Side-chain swaps in a minibinder against a Mesorhizobium monooxygenase

The starting design is a 90-residue helical minibinder that lays its second helix across the target, an antibiotic biosynthesis monooxygenase from an unclassified Mesorhizobium. All structures and binding effects described here are computed rather than measured.

Target sequence: MDYALIRYGVNQADLEDNRALVEKVFEALGEAAPPTVRYLVLELDDGSFVHIVGQNGDSSALTGLAAFKAFAENHAERRSTPAMRSPVKVIGNYRMLADQEAG

Starting design: SNFIEEMEKRLEEYEEEIKSLNPEAQQELMNIVLGYKIMVLFNVGGLEEMPEEELSEEEKANLKQMKKEAKELMAKIKAKIAAAKAAQQQ

Co-folded model of the target and the binder:
Amino acid sequence: MDYALIRYGVNQADLEDNRALVEKVFEALGEAAPPTVRYLVLELDDGSFVHIVGQNGDSSALTGLAAFKAFAENHAERRSTPAMRSPVKVIGNYRMLADQEAG
Amino acid sequence: SNFIEEMEKRLEEYEEEIKSLNPEAQQELMNIVLGYKIMVLFNVGGLEEMPEEELSEEEKANLKQMKKEAKELMAKIKAKIAAAKAAQQQ
Repeated sequence: MDYALIRYGVNQADLEDNRALVEKVFEALGEAAPPTVRYLVLELDDGSFVHIVGQNGDSSALTGLAAFKAFAENHAERRSTPAMRSPVKVIGNYRMLADQEAG
Repeated sequence: SNFIEEMEKRLEEYEEEIKSLNPEAQQELMNIVLGYKIMVLFNVGGLEEMPEEELSEEEKANLKQMKKEAKELMAKIKAKIAAAKAAQQQ
């Protein structure tokens, strides 16, 4: 499965809010449990966020979640740099998140 | 309707077309659709809802450029679907 990487910076004053909204998205994903979505979000020490996302179904499985709409609606007010998309391929994986509830 | 609503409607139409393609093309194009959709929602969404008088001159210019880039991405998706359809028809 191919993935997209999306990166943006977040205003220092908005870091906690951005993190909390992302956590709400993952709560909604845990409840909806869409089998077609793979999604990972990383917060970097410099205030950047990286979203790695993939799907083999309709985009609404993720973007239609109320929590995702709430995150996206206010995103532009929180970011310090534009969101940039890069296509990515996983060329290696060794025990990334093996002990987490990814399974 | 606003720019985001029109984009989402058009992407939904593209997703329906993609479902008629072979599985490999579906996987690639569905992922491209999702990534572009998220990027546009992040870059355009909140700013488009703000009153124009609350936007700086720089923000207005950035919004216009991001909308232009989003339209170009939509055209790329359409072209990729057309190419995949042609390849399947022999």

Along that helix, binder L34, I38 and F42 form a nonpolar ridge against a target surface that includes I6, Y8, V53, F68 and F71. Beside it, binder K37 hydrogen-bonds to target S59 and T63, while binder Y36 and M39 lean on target R85. From the first helix, binder E15 and K19 reach target D58 and S59. Each variant is compared with the baseline, the best design up to that point.

The first variant swaps I to H at position 38 and M to F at position 50. According to the structural model, the pair greatly decreases binding. In the baseline, I38 nestles against target I6, V53 and F68, whereas M50, in a loop, only grazes target E77. The variant cannot be placed reliably on the target. A polar imidazole plausibly suits that greasy patch poorly, though the loop swap may share the blame.

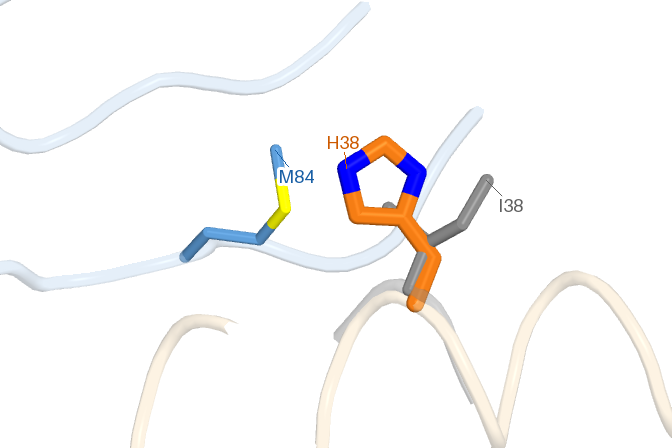
The I to H swap at position 38 near target M84, with the old binder laid onto the new pose, the old side chain gray, the new one orange and the target's residues blue. These views use one predicted model apiece and draw its polar contacts as dashes; the text counts only contacts that most of the models share.

Relative to the baseline, I to E at position 32 makes a poorer predicted binder. Binder I32 sits at the edge of the interface, just brushing target R85. A glutamate might be expected to welcome a nearby arginine, but no dependable complex emerges, and so faint an original contact does not explain the loss.

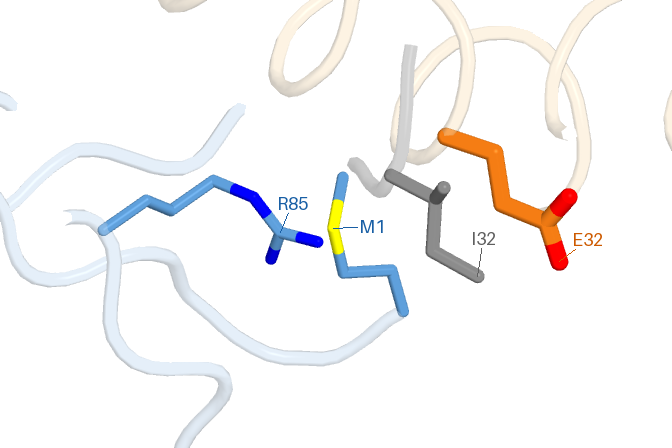
The I to E swap at position 32, with target M1 and R85.

What Y to E at position 36 and F to W at position 42 produce is weaker predicted binding. Binder Y36 rests on target R85, and binder F42 occupies a pocket whose lining includes target I6, Y8, H51, F68, F71 and H75. The variant's placement is uncertain. Tryptophan may be too bulky for the pocket, or the ring at position 36 may be missed.

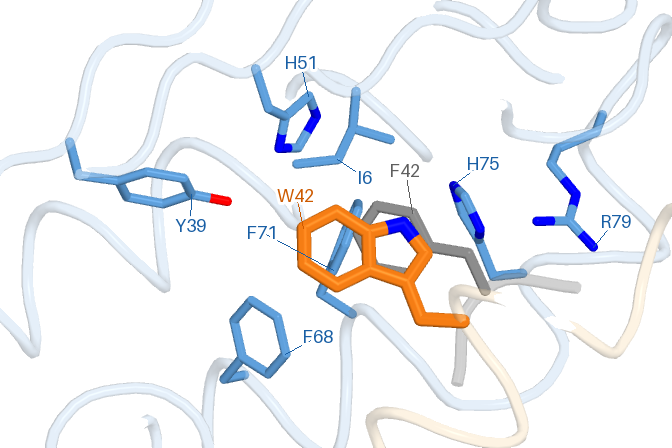
The F to W swap at position 42, among target I6, Y39, H51, F68, F71, H75 and R79.

With M to L at position 30, the computed affinity is lower than the baseline's. Binder M30 lies against target Q55 and hydrogen-bonds to it through its own backbone. Leucine could offer the same backbone bond, and without a trustworthy structure for the variant, the cause remains open.

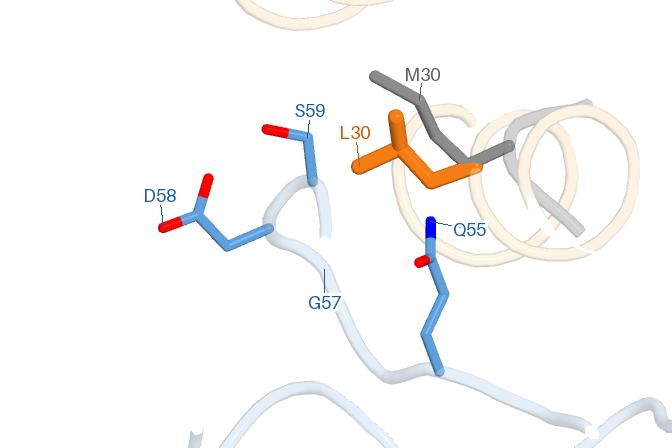
The M to L swap at position 30, with target Q55, G57, D58 and S59.

The modelled effect of L to M at position 41 with F to Y at position 42 is negative. Binder L41 normally meets target T63, next to the pocket holding binder F42, and the model finds no convincing arrangement for their replacements. Burying tyrosine's hydroxyl without a partner could be costly, although the two swaps cannot be separated.

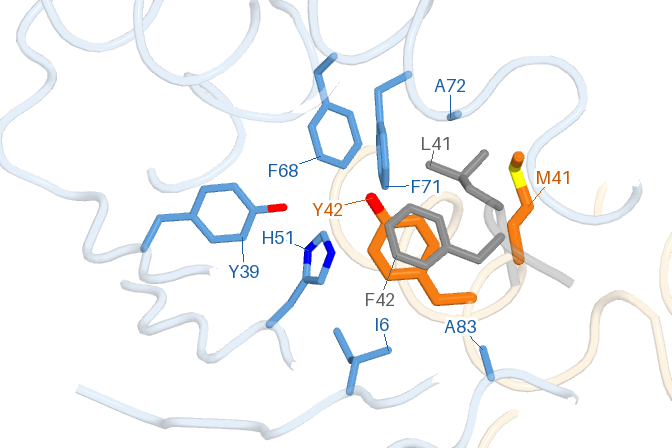
The swaps of L to M at position 41 and F to Y at position 42, with target I6, H51, F68, F71 and A72.

The variant with Y to F at position 36 and F to L at position 42 is predicted to associate far more readily than the baseline. Binder F36 only skims target R85. Binder L42 keeps target Y8, F71, A72, H75 and A83 but gives up I6, H51 and F68, and its backbone hydrogen bond moves from target H75 to R79. Binder L34 also gains contact with target G54. The smaller leucine may let the helix seat more comfortably, but neither swap is tested alone. Both enter the baseline.

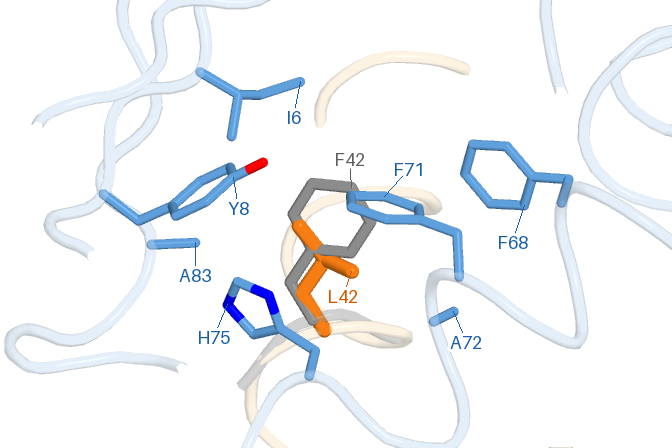
The F to L swap at position 42, among target I6, Y8, F68, F71, A72, H75 and A83.

According to the model, Q to E at position 27 with K to Y at position 37 decreases binding. Binder position 27 makes only glancing contacts either way. Binder Y37 still lies against target T63 but lacks the lysine's hydrogen bonds to S59 and T63, and binder L41 shifts from target T63 to A72. Those target hydroxyls probably suit a flexible amine better than a rigid ring.

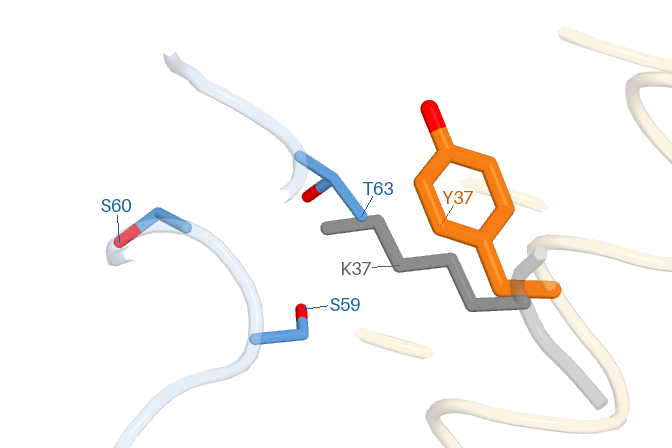
The K to Y swap at position 37, with target S59, S60 and T63.

Relative to the baseline, M to L at position 30 with I to E at position 32 makes a better predicted binder. Binder L30 retains the backbone bond to target Q55 and touches N56 in place of G57. Binder E32 meets target M1, where I32 has no consistent partner in this baseline. New hydrogen bonds join binder E15 to target Q55, binder Q27 to target D2, and binder E28 to the backbone of target M1.

Each of these swaps is unfavorable alone in the starting design, so their value seems to depend on each other, on F36 and L42, or on both. The pair is carried forward.

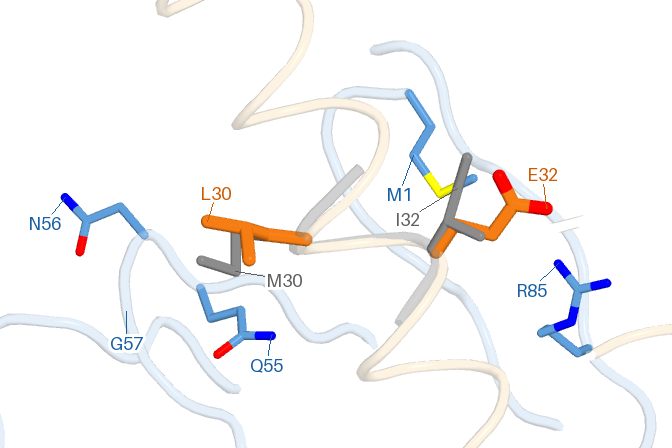
The swaps of M to L at position 30 and I to E at position 32, with target M1, Q55, N56, G57 and R85.

What L to Q at position 73 produces is essentially unaltered predicted binding. From the binder's third helix, glutamine hydrogen-bonds to target R85, which leucine hardly reaches, and binder F36 settles against the same arginine. A peripheral hydrogen bond may simply replace one made with water, for little net gain. The baseline keeps L73.

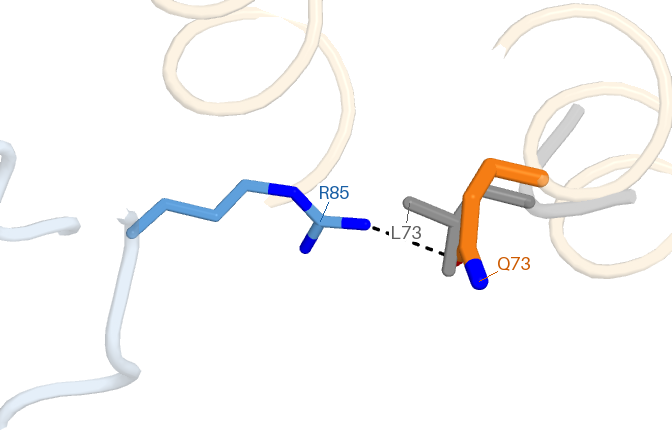
The L to Q swap at position 73, with target R85.

With L to S at position 34 and M to F at position 39, the expected affinity is far lower. Binder L34 covers target V53, G54, Q55 and S59, while binder M39 lies along target A83 and R85. No reliable binding mode is found for the variant. A small polar serine would leave a gap in the nonpolar ridge, and phenylalanine may fit poorly where methionine can bend; either could be responsible.

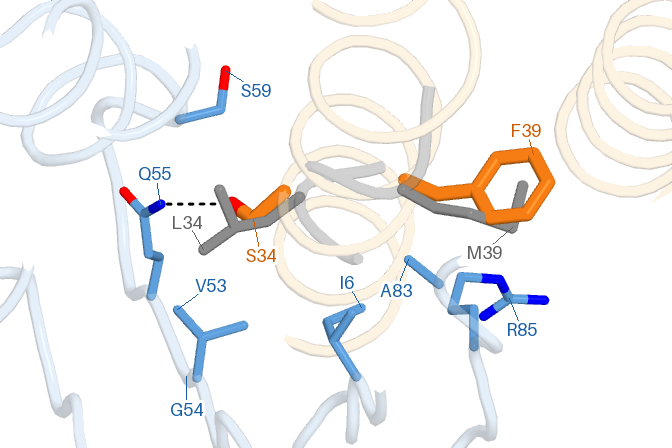
The swaps of L to S at position 34 and M to F at position 39, with target V53, G54, Q55, S59, A83 and R85.

The computed effect of E to L at position 15 with L to V at position 30 is strongly negative. Binder E15 hydrogen-bonds to target Q55 and S59, which leucine's side chain cannot do. Valine is shorter than binder L30, which touches target Q55 and N56, and is less at home in a helix. Both explanations are tentative, since the model cannot position this variant with confidence.

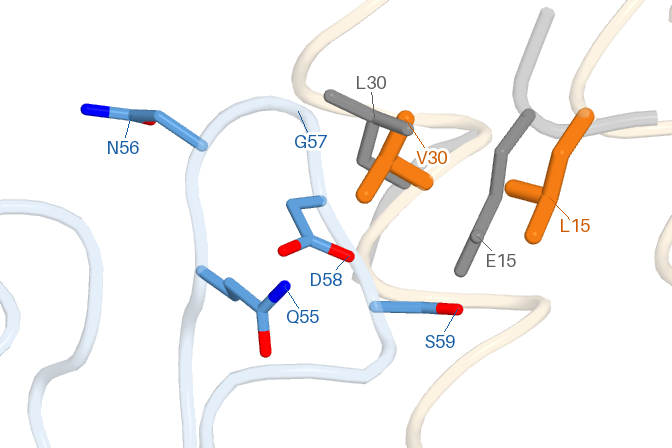
The swaps of E to L at position 15 and L to V at position 30, with target Q55 through S59.

The variant with I to F at position 38 and N to E at position 43 is predicted to associate less readily. Binder F38 keeps target I6 and F68 and trades V53 for target Y39, H51 and F71. Binder E43 forms a salt bridge with target R79 but lacks the asparagine's bond to the backbone of target A83. Farther away, binder K19 loses its salt bridge with target D58, suggesting that the larger side chains nudge the whole binder out of position.

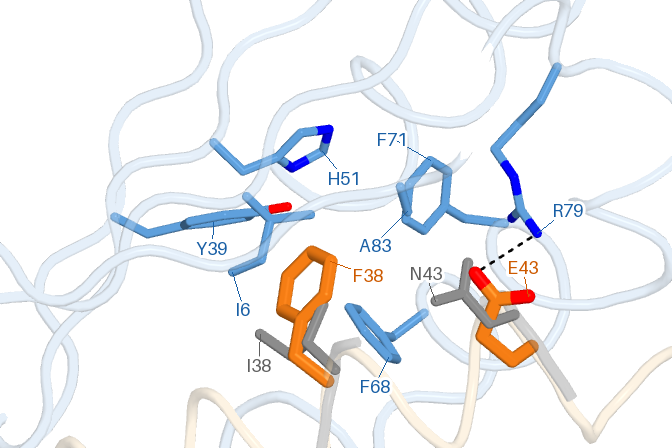
The swaps of I to F at position 38 and N to E at position 43, with target I6, Y39, H51, F68, F71, R79 and A83.

According to the structural model, M to E at position 39 increases binding. The methionine rests against target A83 and R85. Glutamate still lies along R85, and adds both a salt bridge to it and a hydrogen bond to its backbone. Binder F36 also closes onto that arginine, and binder Q27 bonds to the backbone of target M1. A side chain of similar reach with a complementary charge likely accounts for the gain, and E39 joins the baseline.

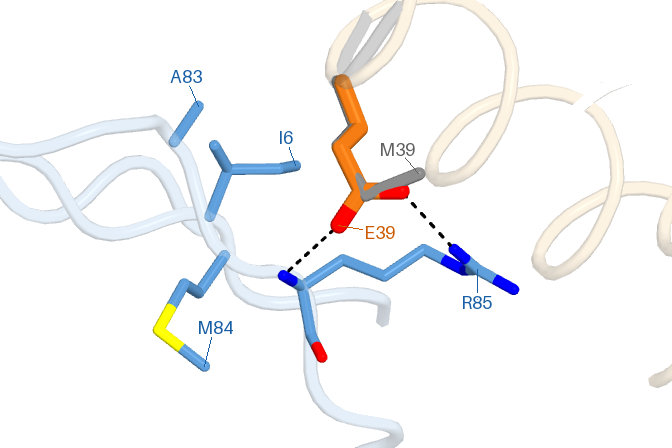
The M to E swap at position 39, with target I6, A83, M84 and R85.

Relative to this baseline, E to F at position 15 with L to F at position 73 makes a far poorer predicted binder. Binder position 73 remains only lightly in touch with target R85. Binder F15 lies against target G57 and D58 without the hydrogen bonds to Q55 and S59, and binder Q27 lets go of target M1 and D2. The glutamate's bonds appear to be worth more than relief from the like charge of target D58.

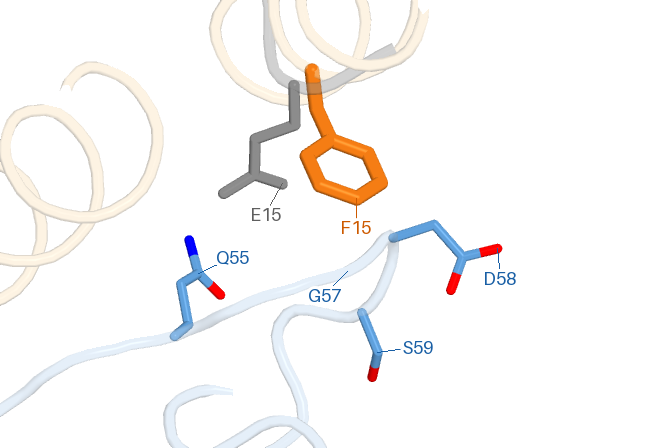
The E to F swap at position 15, with target Q55, G57, D58 and S59.

What G to M at position 46 produces is weaker modelled binding. Near the end of the binder's second helix, glycine just brushes target A76, whereas methionine reaches target E73. The added contact does not explain the decline, though glycine may allow a closer approach or a backbone shape that methionine disfavors.

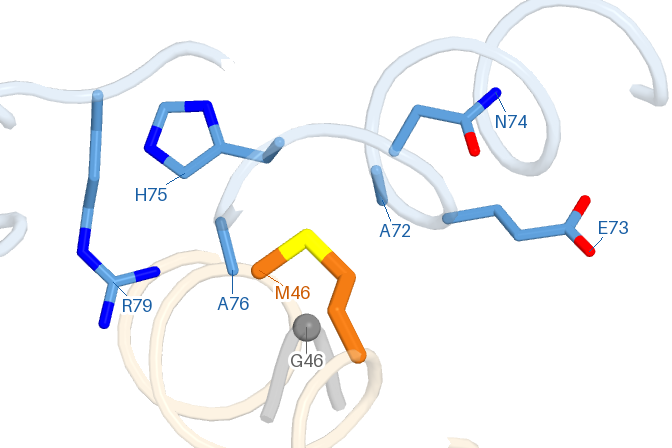
The G to M swap at position 46, with target A72 through A76 and R79.

With V to I at position 33 and N to D at position 43, the predicted affinity is far lower. Binder position 33 has no lasting target contact in either form. Binder D43 pairs with target R79 in place of the asparagine's bond to the backbone of target A83. Binder E39 loses its bond to the backbone of target R85, and binder L42 and L47 lose their close fit with target A83 and A76. As with glutamate here, the salt bridge seems a poor exchange.

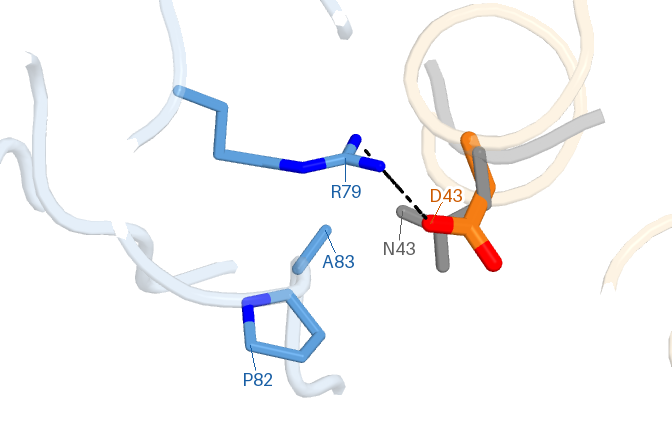
The N to D swap at position 43, with target R79, P82 and A83.

The predicted effect of L to H at position 42 with L to S at position 47 is strongly negative. Binder H42 keeps most of the leucine's neighbors but loses target A72, and binder S47 scarcely reaches target A76, against which L47 rests. Binder E15 and Q27 also lose hydrogen bonds. Both swaps put polar groups against largely nonpolar surfaces, which may loosen the interface along its length.

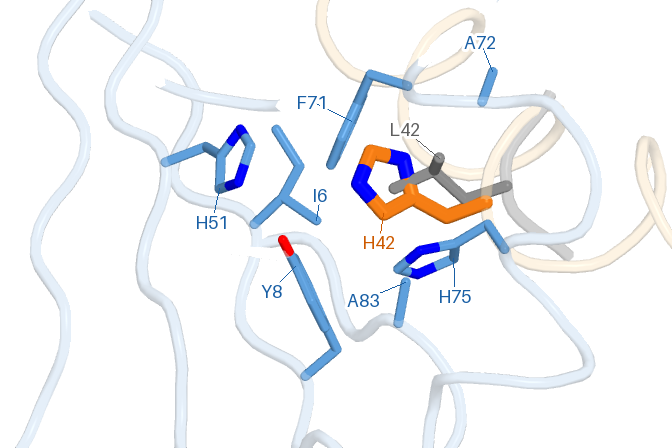
The L to H swap at position 42, among target I6, Y8, H51, F71, A72, H75 and A83.

The best design overall carries L30, E32, F36, E39 and L42. It is predicted to bind far better than the start, and its interface is modelled with confidence.

Final design: SNFIEEMEKRLEEYEEEIKSLNPEAQQELLNEVLGFKIEVLLNVGGLEEMPEEELSEEEKANLKQMKKEAKELMAKIKAKIAAAKAAQQQ

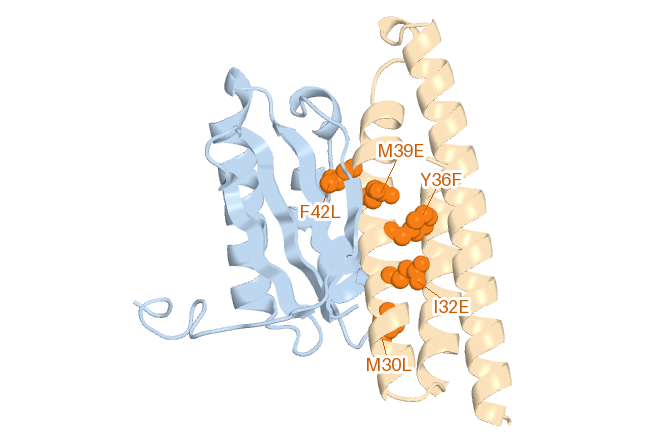
The whole final complex, with the target pale blue, the binder pale orange and the side chains that differ from the start as orange spheres.

The predictions favor a central ridge of medium-sized aliphatic side chains: binder L34 against target V53 to Q55, binder I38 against target I6, V53 and F68, and binder L42 among target Y8, F71 and H75, supported by binder L41 and L47. Around that ridge they favor specific polar partners: glutamate at 39 for target R85, asparagine at 43 for the backbone of target A83, lysine at 37 for target S59 and T63, and glutamate at 15 for target Q55 and S59. Binder L30 and E32 help as a pair in a design that already has F36 and L42.

The predictions disfavor variants with polar residues in the ridge, large rings at binder positions 38 or 42, acids at 43, nonpolar residues at 15 or methionine in place of G46. Most of these cautions come from paired swaps, so they apply more firmly to the combinations than to any single residue.